Designing a minibinder against a bacterial haloacid dehalogenase

The starting design is a 70-residue minibinder that lays its first two helices, and the loop between them, against a largely helical surface of a bacterial haloacid dehalogenase. All structures and binding outcomes here are predictions, with no measurements behind them.

Target sequence: MTNFDSIVFDLDGTLWDTTPACAVAWNDVLAKHGIPYRHITADDVQLVTGKPHDLCIRETFSDLSEEQIRLLIDDTAVEDNAAITRLGGTIYEGVTEGLRRLKERYRLFIVSNCQSGYIETFYAFSNLGELFEDCECFGNTAESKDRNLARVIQRNGLQRPIMVGDAAGDEAAARACRIPFAFVTYGFGTSLAPDFTYHSFPELTGALLAM

Starting binder sequence: VLAFFVARLLQAIFRKRGSRGARIRGTRGVLAEVERVLDYARRTGAPPEEIRELREVRRQLRELLAELER

In silico complex, binder last:
């Protein structure tokens, strides 16, 4: 019997979309430092979302100087969280109710490539933080998602975890940790060979509760 | 405003449940973020009152962390 006992979620593209607020933050940081640049859109942010925060900035602003890129990395990390607190994000349909139902049967966790404070910003906005026992992110450890996933599994004694995510980085982390991967199609990325595929959070919820 | 952001983080972490270890890690992460916010606020010339409010949040997080690590 291969019942799961715990679920580890990615955050961006899986539980919520903050890319409009982050676009505001990135434009505000550019303006604050007097850096002439094109307007950054939510779509620009979406193209890089899921990567570690520093890479998101480096890829988006690859034509700026190293000094400017380092400044943007540091300052967008702060302004992303502040902008999301002010403007909010869009929690995907069924996530709030689905997580509450899943918590009755599963231990819940978050592992993300986000900056420090971002997961807690999600907790503050959503009021769902009580459902998650532990979390980890790139900003806290400066380590890859697979290593952070391994940390969460090991320190919480998870026996049969499943990773849920929307991108290849989530799939790669699950594969490195030799745990099953459930791909959700409604987010930002793609998956090559997921163990499960779900087209909405309610579908994922129903499936996991039937197991 | 930066002070509003960190106040919301403080409220979230005080309400967070979970193992003692998970709460310690979360509190450390939020404390590290507040340190970055303070650095940012100083570099960008935030009003003295906002700096004072950020420092008060930092003080409360340090207290919580000390209690959790006891």
């Amino acid at each position: 019997m291969t019942n799961f006992d715990s679920i580890v979620f990615d955050l961006d593209g899986t539980l919520w979309d903050t890319t409009p607020a982050c676009a505001v933050a990135w434009n505000d940081v550019l303006a604050k430092h007097g850096i002439p640049y094109r307007h950054i859109t939510a779509d620009d942010v979406q193209l890089v979302t899921g990567k570690p925060h520093d890479l998101c900035i480096r890829e988006t602003f690859s034509d700026l100087s190293e000094e400017q890129i380092r400044l943007l990395i540091d300052d967008t990390a702060v302004e992303d969280n502040a902008a999301i607190t002010r403007l909010g994000g869009t929690i995907y349909e069924g996530v709030t109710e689905g997580l509450r139902r899943l918590k009755e049967r599963y231990r819940l966790f978050i592992v993300s490539n986000c900056q420090s404070g971002y997961i807690e910003t999600f907790y503050a906005f959503s009021n769902l933080g009580e459902l998650f026992e532990d979390c980890e992110c790139f900003g806290n450890t400066a380590e890859s998602k697979d290593r952070n996933l391994a940390r969460v599994i090991q320190r919480n004694g998870l026996q049969r975890p499943i990773m849920v995510g929307d991108a290849a980085g989530d799939e790669a982390a699950a594969r490195a940790c030799r745990i099953p991967f459930a791909f959700v199609t409604y987010g930002f990325g793609t998956s090559l060979a997921p163990d499960f595929t779900y087209h909405s959070f309610p579908e994922l919820t129903g499936a996991l509760l039937a197991m | 405003v930066l002070a509003f952001f960190v106040a919301r983080l403080l409220q979230a972490i005080f309400r967070k449940r979970g193992s003692r270890g998970a709460r310690i890690r979360g509190t450390r992460g939020v404390l590290a973020e507040v340190e970055r916010v303070l650095d940012y606020a100083r570099r960008t010339g935030a009003p003295p009152e906002e700096i004072r409010e950020l420092r008060e949040v930092r003080r409360q997080l340090r207290e919580l962390l000390a209690e959790l690590e006891r």

On binder helix 1, F4 and F5 rest against target T85, L9 meets target E120, and R8 and A12 cover target A124. Binder K16, in the loop, lies across target Y123 and G129. Along helix 2, binder R25 forms a salt bridge with target D134, V30 touches target E120, and E33 hydrogen-bonds to target N81. Farther on, binder Y40 sits among target K32, D75, V78 and E79, and binder R43 pairs with target D75. Each variant makes its substitutions in the best design so far and is compared with it.

When R8Y/A22R is introduced, the predicted verdict for binding is a large impairment. Binder Y8 still lies against target T85 and A124, but lacks the arginine's hydrogen bond to the A124 backbone. Binder R22 gains a salt bridge and a backbone hydrogen bond with target E133, while binder K16 loses its links to target Y123 and F132. The new bonds apparently do not offset the losses, though neither substitution can be blamed alone. The starting design stays.

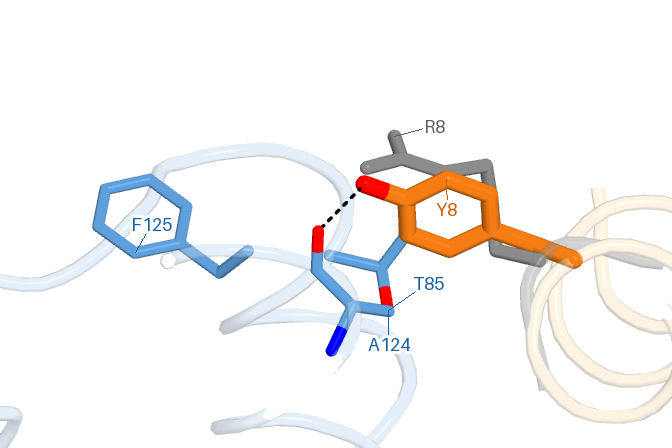
R8Y beside target T85, A124 and F125, with the old side chain in gray, the new one in orange and target residues in blue. Dashes in these pictures mark polar contacts in a single prediction; the text counts only contacts that most of the models share.

For R25K, predicted binding moves sharply downward. The lysine keeps the salt bridge to target D134 and remains near the like charge of target R155, but no longer rests against that residue. Binder K16, A22 and V30 also lose contacts. Charge alone seems insufficient here: arginine's flat guanidinium group can lie against another arginine while also pairing with an acid. R25 is retained.

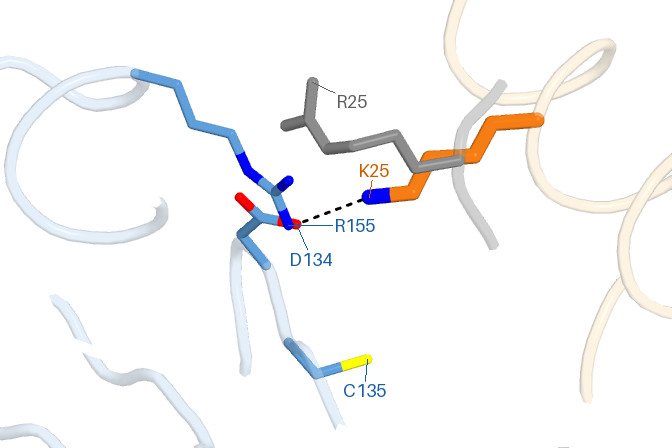
R25K with target D134, C135 and R155.

The G26S variant is predicted to enhance affinity. Binder G26 only grazes target E120, whereas the serine hydroxyl forms a hydrogen bond with it. A small donor suits this nearby carboxylate, and replacing glycine may also steady helix 2. The gain comes despite a few lost contacts, including those of binder E33 and R36 with target S116. This becomes the best design so far.

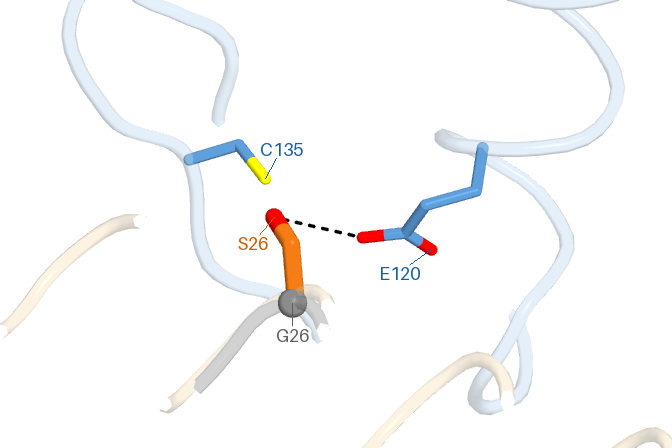
G26S with target E120 and C135.

The binder is next altered by F5L, and its predicted grip stays about as it was. The phenylalanine touches target N81 and T85, while the leucine touches N81 and A82. Trading one neighbor for another appears to cost little, which suggests that the aromatic ring is dispensable. With no clear gain, F5 stays.

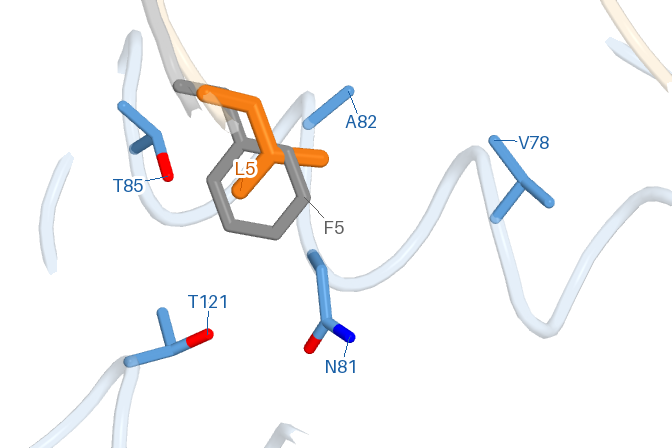
F5L with target V78, N81, A82, T85 and T121.

With Y40H, the modelled complex seems more loosely bound. Binder Y40 hydrogen-bonds to both K32 and E79 of the target and lies against D75, V78 and E79. Histidine keeps only the V78 contact and the bond to E79. Its shorter ring probably cannot span the site as tyrosine does, and the substitution is dropped.

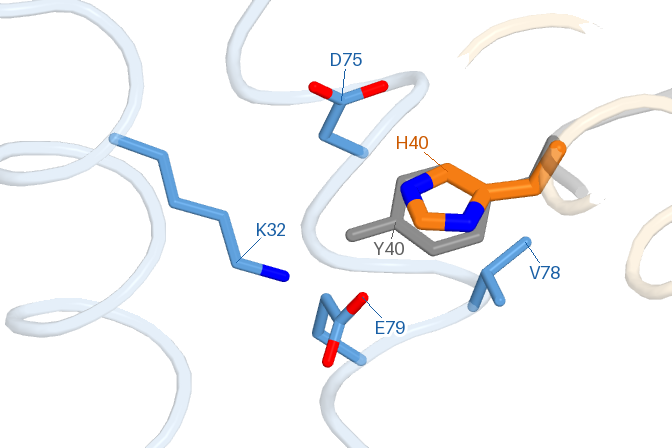
Y40H with target K32, D75, V78 and E79.

The predicted effect of F5Q, judged against the best design so far, is neutral. Glutamine keeps the contacts with target N81 and T85 and adds A82. Since both a polar and an aliphatic side chain can stand in for phenylalanine, this position appears tolerant. F5 again remains.

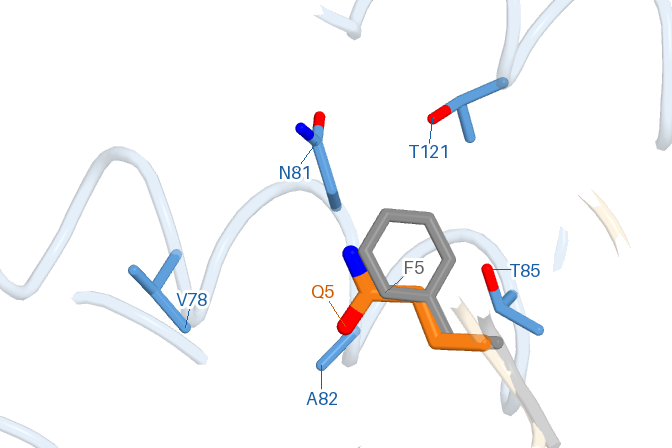
F5Q with target V78, N81, A82, T85 and T121.

Introducing R36N/Y40R brings a severe predicted impairment. Beforehand, binder R36 and Y40 both lean on target V78, and the tyrosine also bonds to target K32 and E79. The variant cannot be placed reliably on the target, so its new contacts are unknown. Disturbing two neighbors on the same patch may be too much, but their shares cannot be separated. Neither is kept.

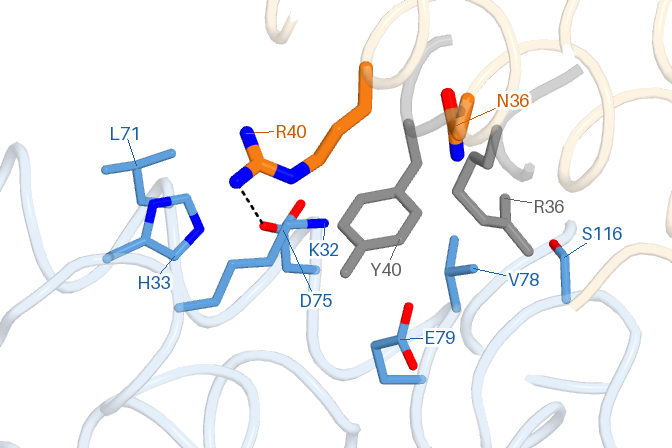
R36N/Y40R with target K32, H33, L71, D75, V78, E79 and S116.

For F4Y/E33M, the predicted direction of binding is steeply upward. Binder Y4 touches target T85 just as the phenylalanine did. Binder M33 gives up the glutamate's hydrogen bond to target N81 and only brushes A77, N81 and Q115 to G117, while binder R36 gains a contact with target A77. These light contacts do not explain so large a gain. Removing a negative charge near an acidic target surface may help, but neither substitution is tested alone. Both join G26S in the best design so far.

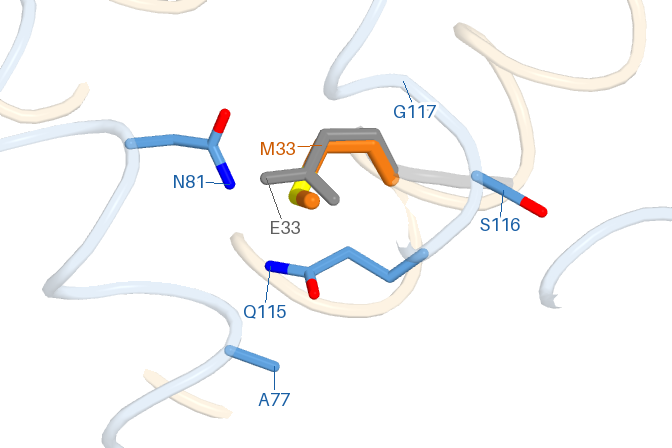
E33M with target A77, N81, Q115, S116 and G117.

The K16L variant is an affinity-enhancing change in the prediction. Leucine keeps the contacts with target Y123 and G129 and loses the lysine's hydrogen bond to the backbone of target F132. A nonpolar side chain plausibly suits the tyrosine ring and the neighboring glycine better, since it avoids the cost of partly burying a charge. K16L is carried forward.

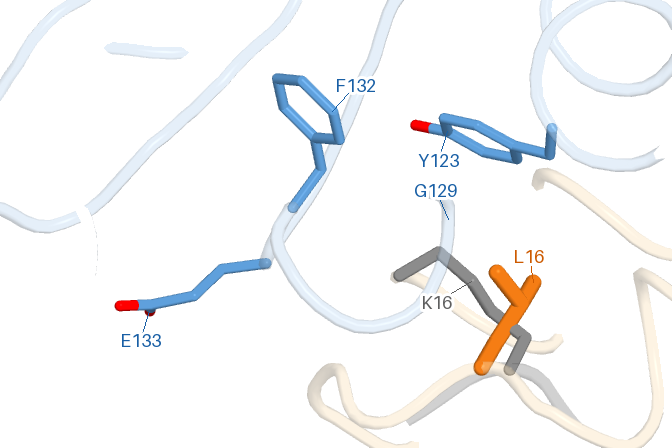
K16L with target Y123, G129, F132 and E133.

Altering the binder by Y40N loosens its predicted grip. Asparagine touches only target V78, with no hydrogen bond to K32 or E79, and binder Y4, R15 and R36 each lose a contact. As with histidine, a shorter polar side chain seems unable to reach all of the tyrosine's partners. Y40 stays.

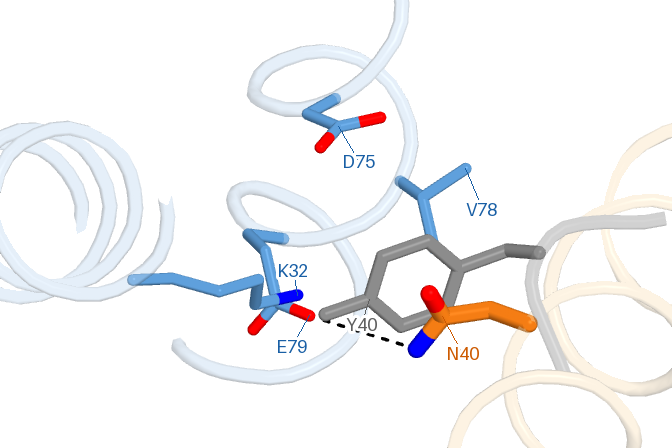
Y40N with target K32, D75, V78 and E79.

With G18Q/R25F, the complex is predicted to be more loosely bound. Where the glycine merely skims target E133, binder Q18 rests against it and bonds to the backbone of target F132. Binder F25 lies against target R155 but cannot form the salt bridge with D134. This complements R25K, which keeps the salt bridge and loses the R155 contact, and it suggests that both matter. Replacing the loop glycine could also contribute, and the pair is set aside.

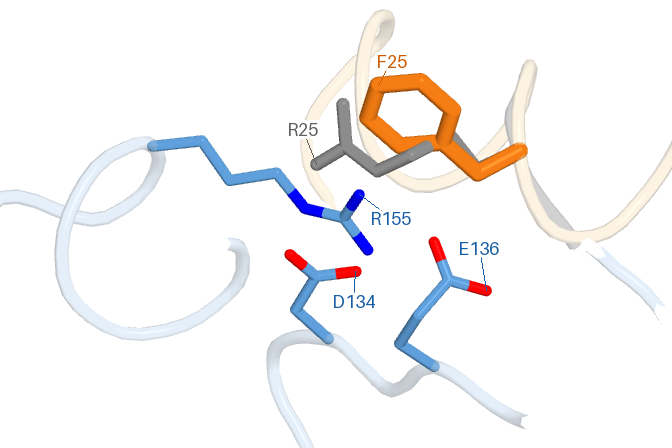
R25F with target D134, E136 and R155.

The effect of V30R on predicted binding is a large reduction. Like valine, the arginine touches target E120, but no salt bridge appears despite the opposite charges. On helix 1 and the loop, binder L9 loses target T121, and A12 and L16 both lose target Y123. The longer side chain may crowd this region and displace its neighbors. V30 is retained.

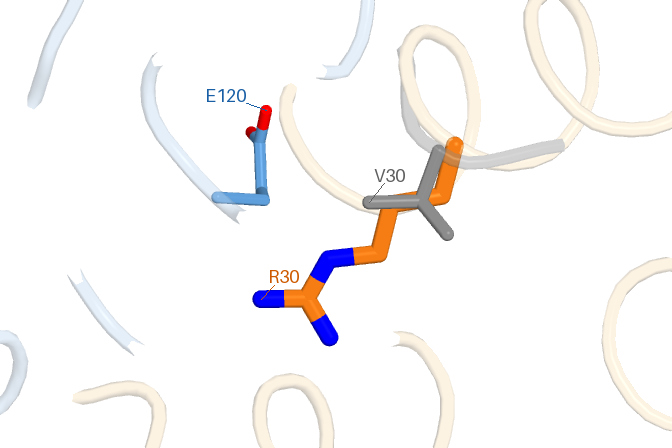
V30R with target E120.

If V30L/R43Q is introduced, the computed verdict is again a large impairment. Binder L30 loses the valine's contact with target E120, and binder Q43 loses the salt bridge to target D75. Neither finds a lasting partner. The result fits a preference for a compact residue at 30 and a positive charge at 43, although either substitution could account for it. Both are discarded.

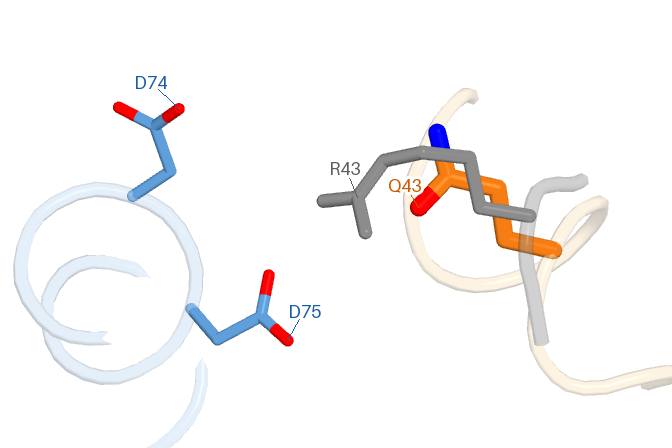
R43Q with target D74 and D75.

For R15N, predicted binding moves neither clearly up nor clearly down. The arginine's hydrogen bond to target N127 disappears, and the asparagine makes only glancing contact with target E130. That bond seems to contribute little, as is common where water can replace a polar partner. The best design so far is unchanged.

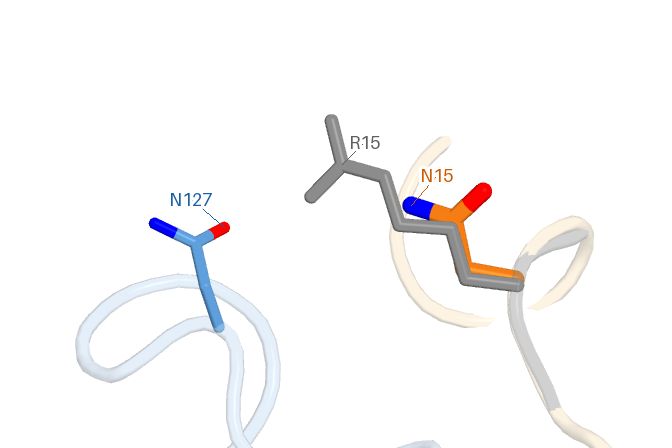
R15N with target N127.

The A22S variant is predicted to be affinity-neutral. Serine keeps the alanine's contact with target D134 and adds hydrogen bonds to D134 and the backbone of target E133. These may only repay the cost of taking water away from the groups involved. As with A22R in its paired variant, extra polar contacts here come with no overall gain. A22 stays.

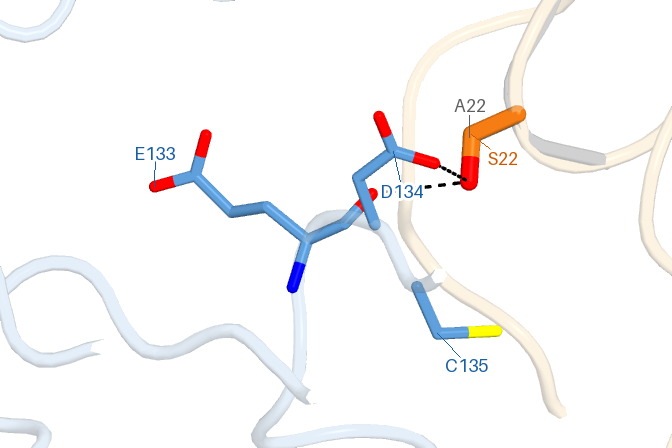
A22S with target E133, D134 and C135.

When the binder is altered by Y40R alone, its modelled grip loosens. Arginine keeps the V78 contact and forms a salt bridge with target D75, but loses both of the tyrosine's hydrogen bonds and brings a positive charge close to target K32. Binder Y4, F5 and L9 lose contacts too. A site holding both charges probably favors a neutral hydrogen-bonding group, and Y40 is kept.

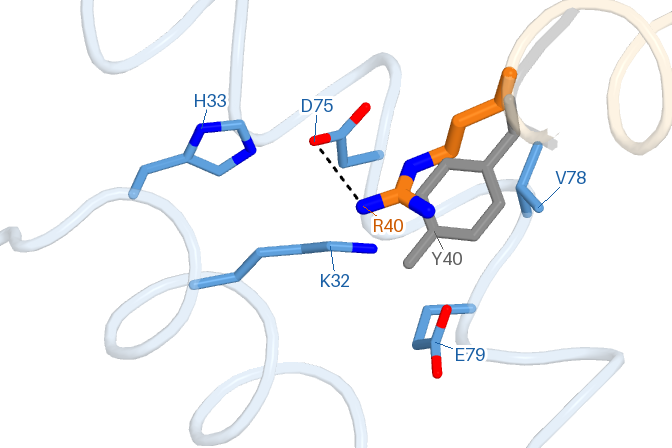
Y40R with target K32, H33, D75, V78 and E79.

With R15K, the predicted complex seems about as tightly bound as before. Lysine preserves the hydrogen bond to target N127. Since R15N loses that bond with a similar outcome, binder position 15 appears to have little influence either way. R15 remains.

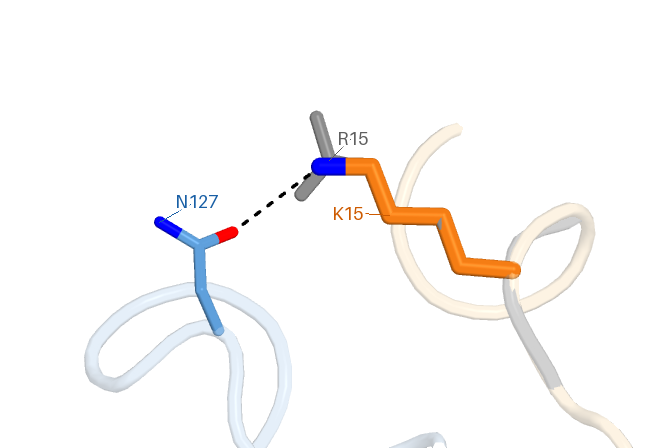
R15K with target N127.

Judged against the best design so far, G29A/Y40E causes a predicted reduction in binding. Binder A29, like the glycine, only skirts target S116, G117 and N140, and adds a faint contact with E120. Binder E40 retains just a slight touch on target K32, and its charge is likely unwelcome near target D75 and E79. The loss agrees with the other replacements of Y40, though the part played by G29A is unresolved. The pair is not adopted.

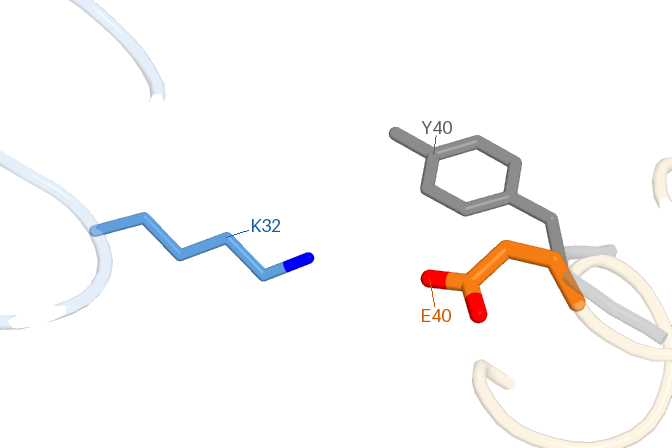
Y40E with target K32, the old binder overlaid on the new pose.

The best design overall carries F4Y/K16L/G26S/E33M. It is predicted to bind far better than the starting design, and its interface is modelled with confidence.

Final binder sequence: VLAYFVARLLQAIFRLRGSRGARIRSTRGVLAMVERVLDYARRTGAPPEEIRELREVRRQLRELLAELER

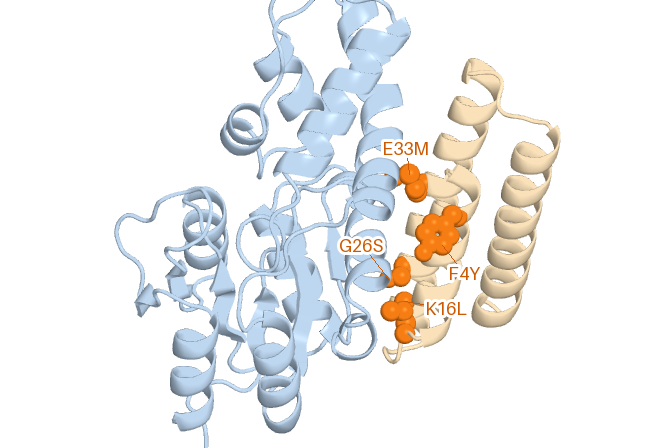
The whole final complex, with the target in pale blue, the binder in pale orange and the side chains that differ from the start as orange spheres.

Against this target, the predictions favor tyrosine at binder position 40, where it covers target V78 and bonds to both K32 and E79, and arginine at 25, where it engages target D134 and R155 together. Around target E120, they favor a small hydrogen-bond donor at binder 26 and a compact valine at 30. Nonpolar leucine is preferred to lysine at binder 16, against target Y123 and G129. Y4 and M33 are favored as a pair. Binder R8 and R43, which bond to target A124 and D75, are worth keeping, though the evidence comes only from paired substitutions. Binder positions 5 and 15 tolerate the alternatives tried, and 22 accepts serine.

The predictions argue against shorter or charged side chains at binder 40, added bulk at 30, and replacements at 25 that do only half of the arginine's job. They also caution against treating a new hydrogen bond or salt bridge as a gain in itself, especially when established contacts are lost along with it.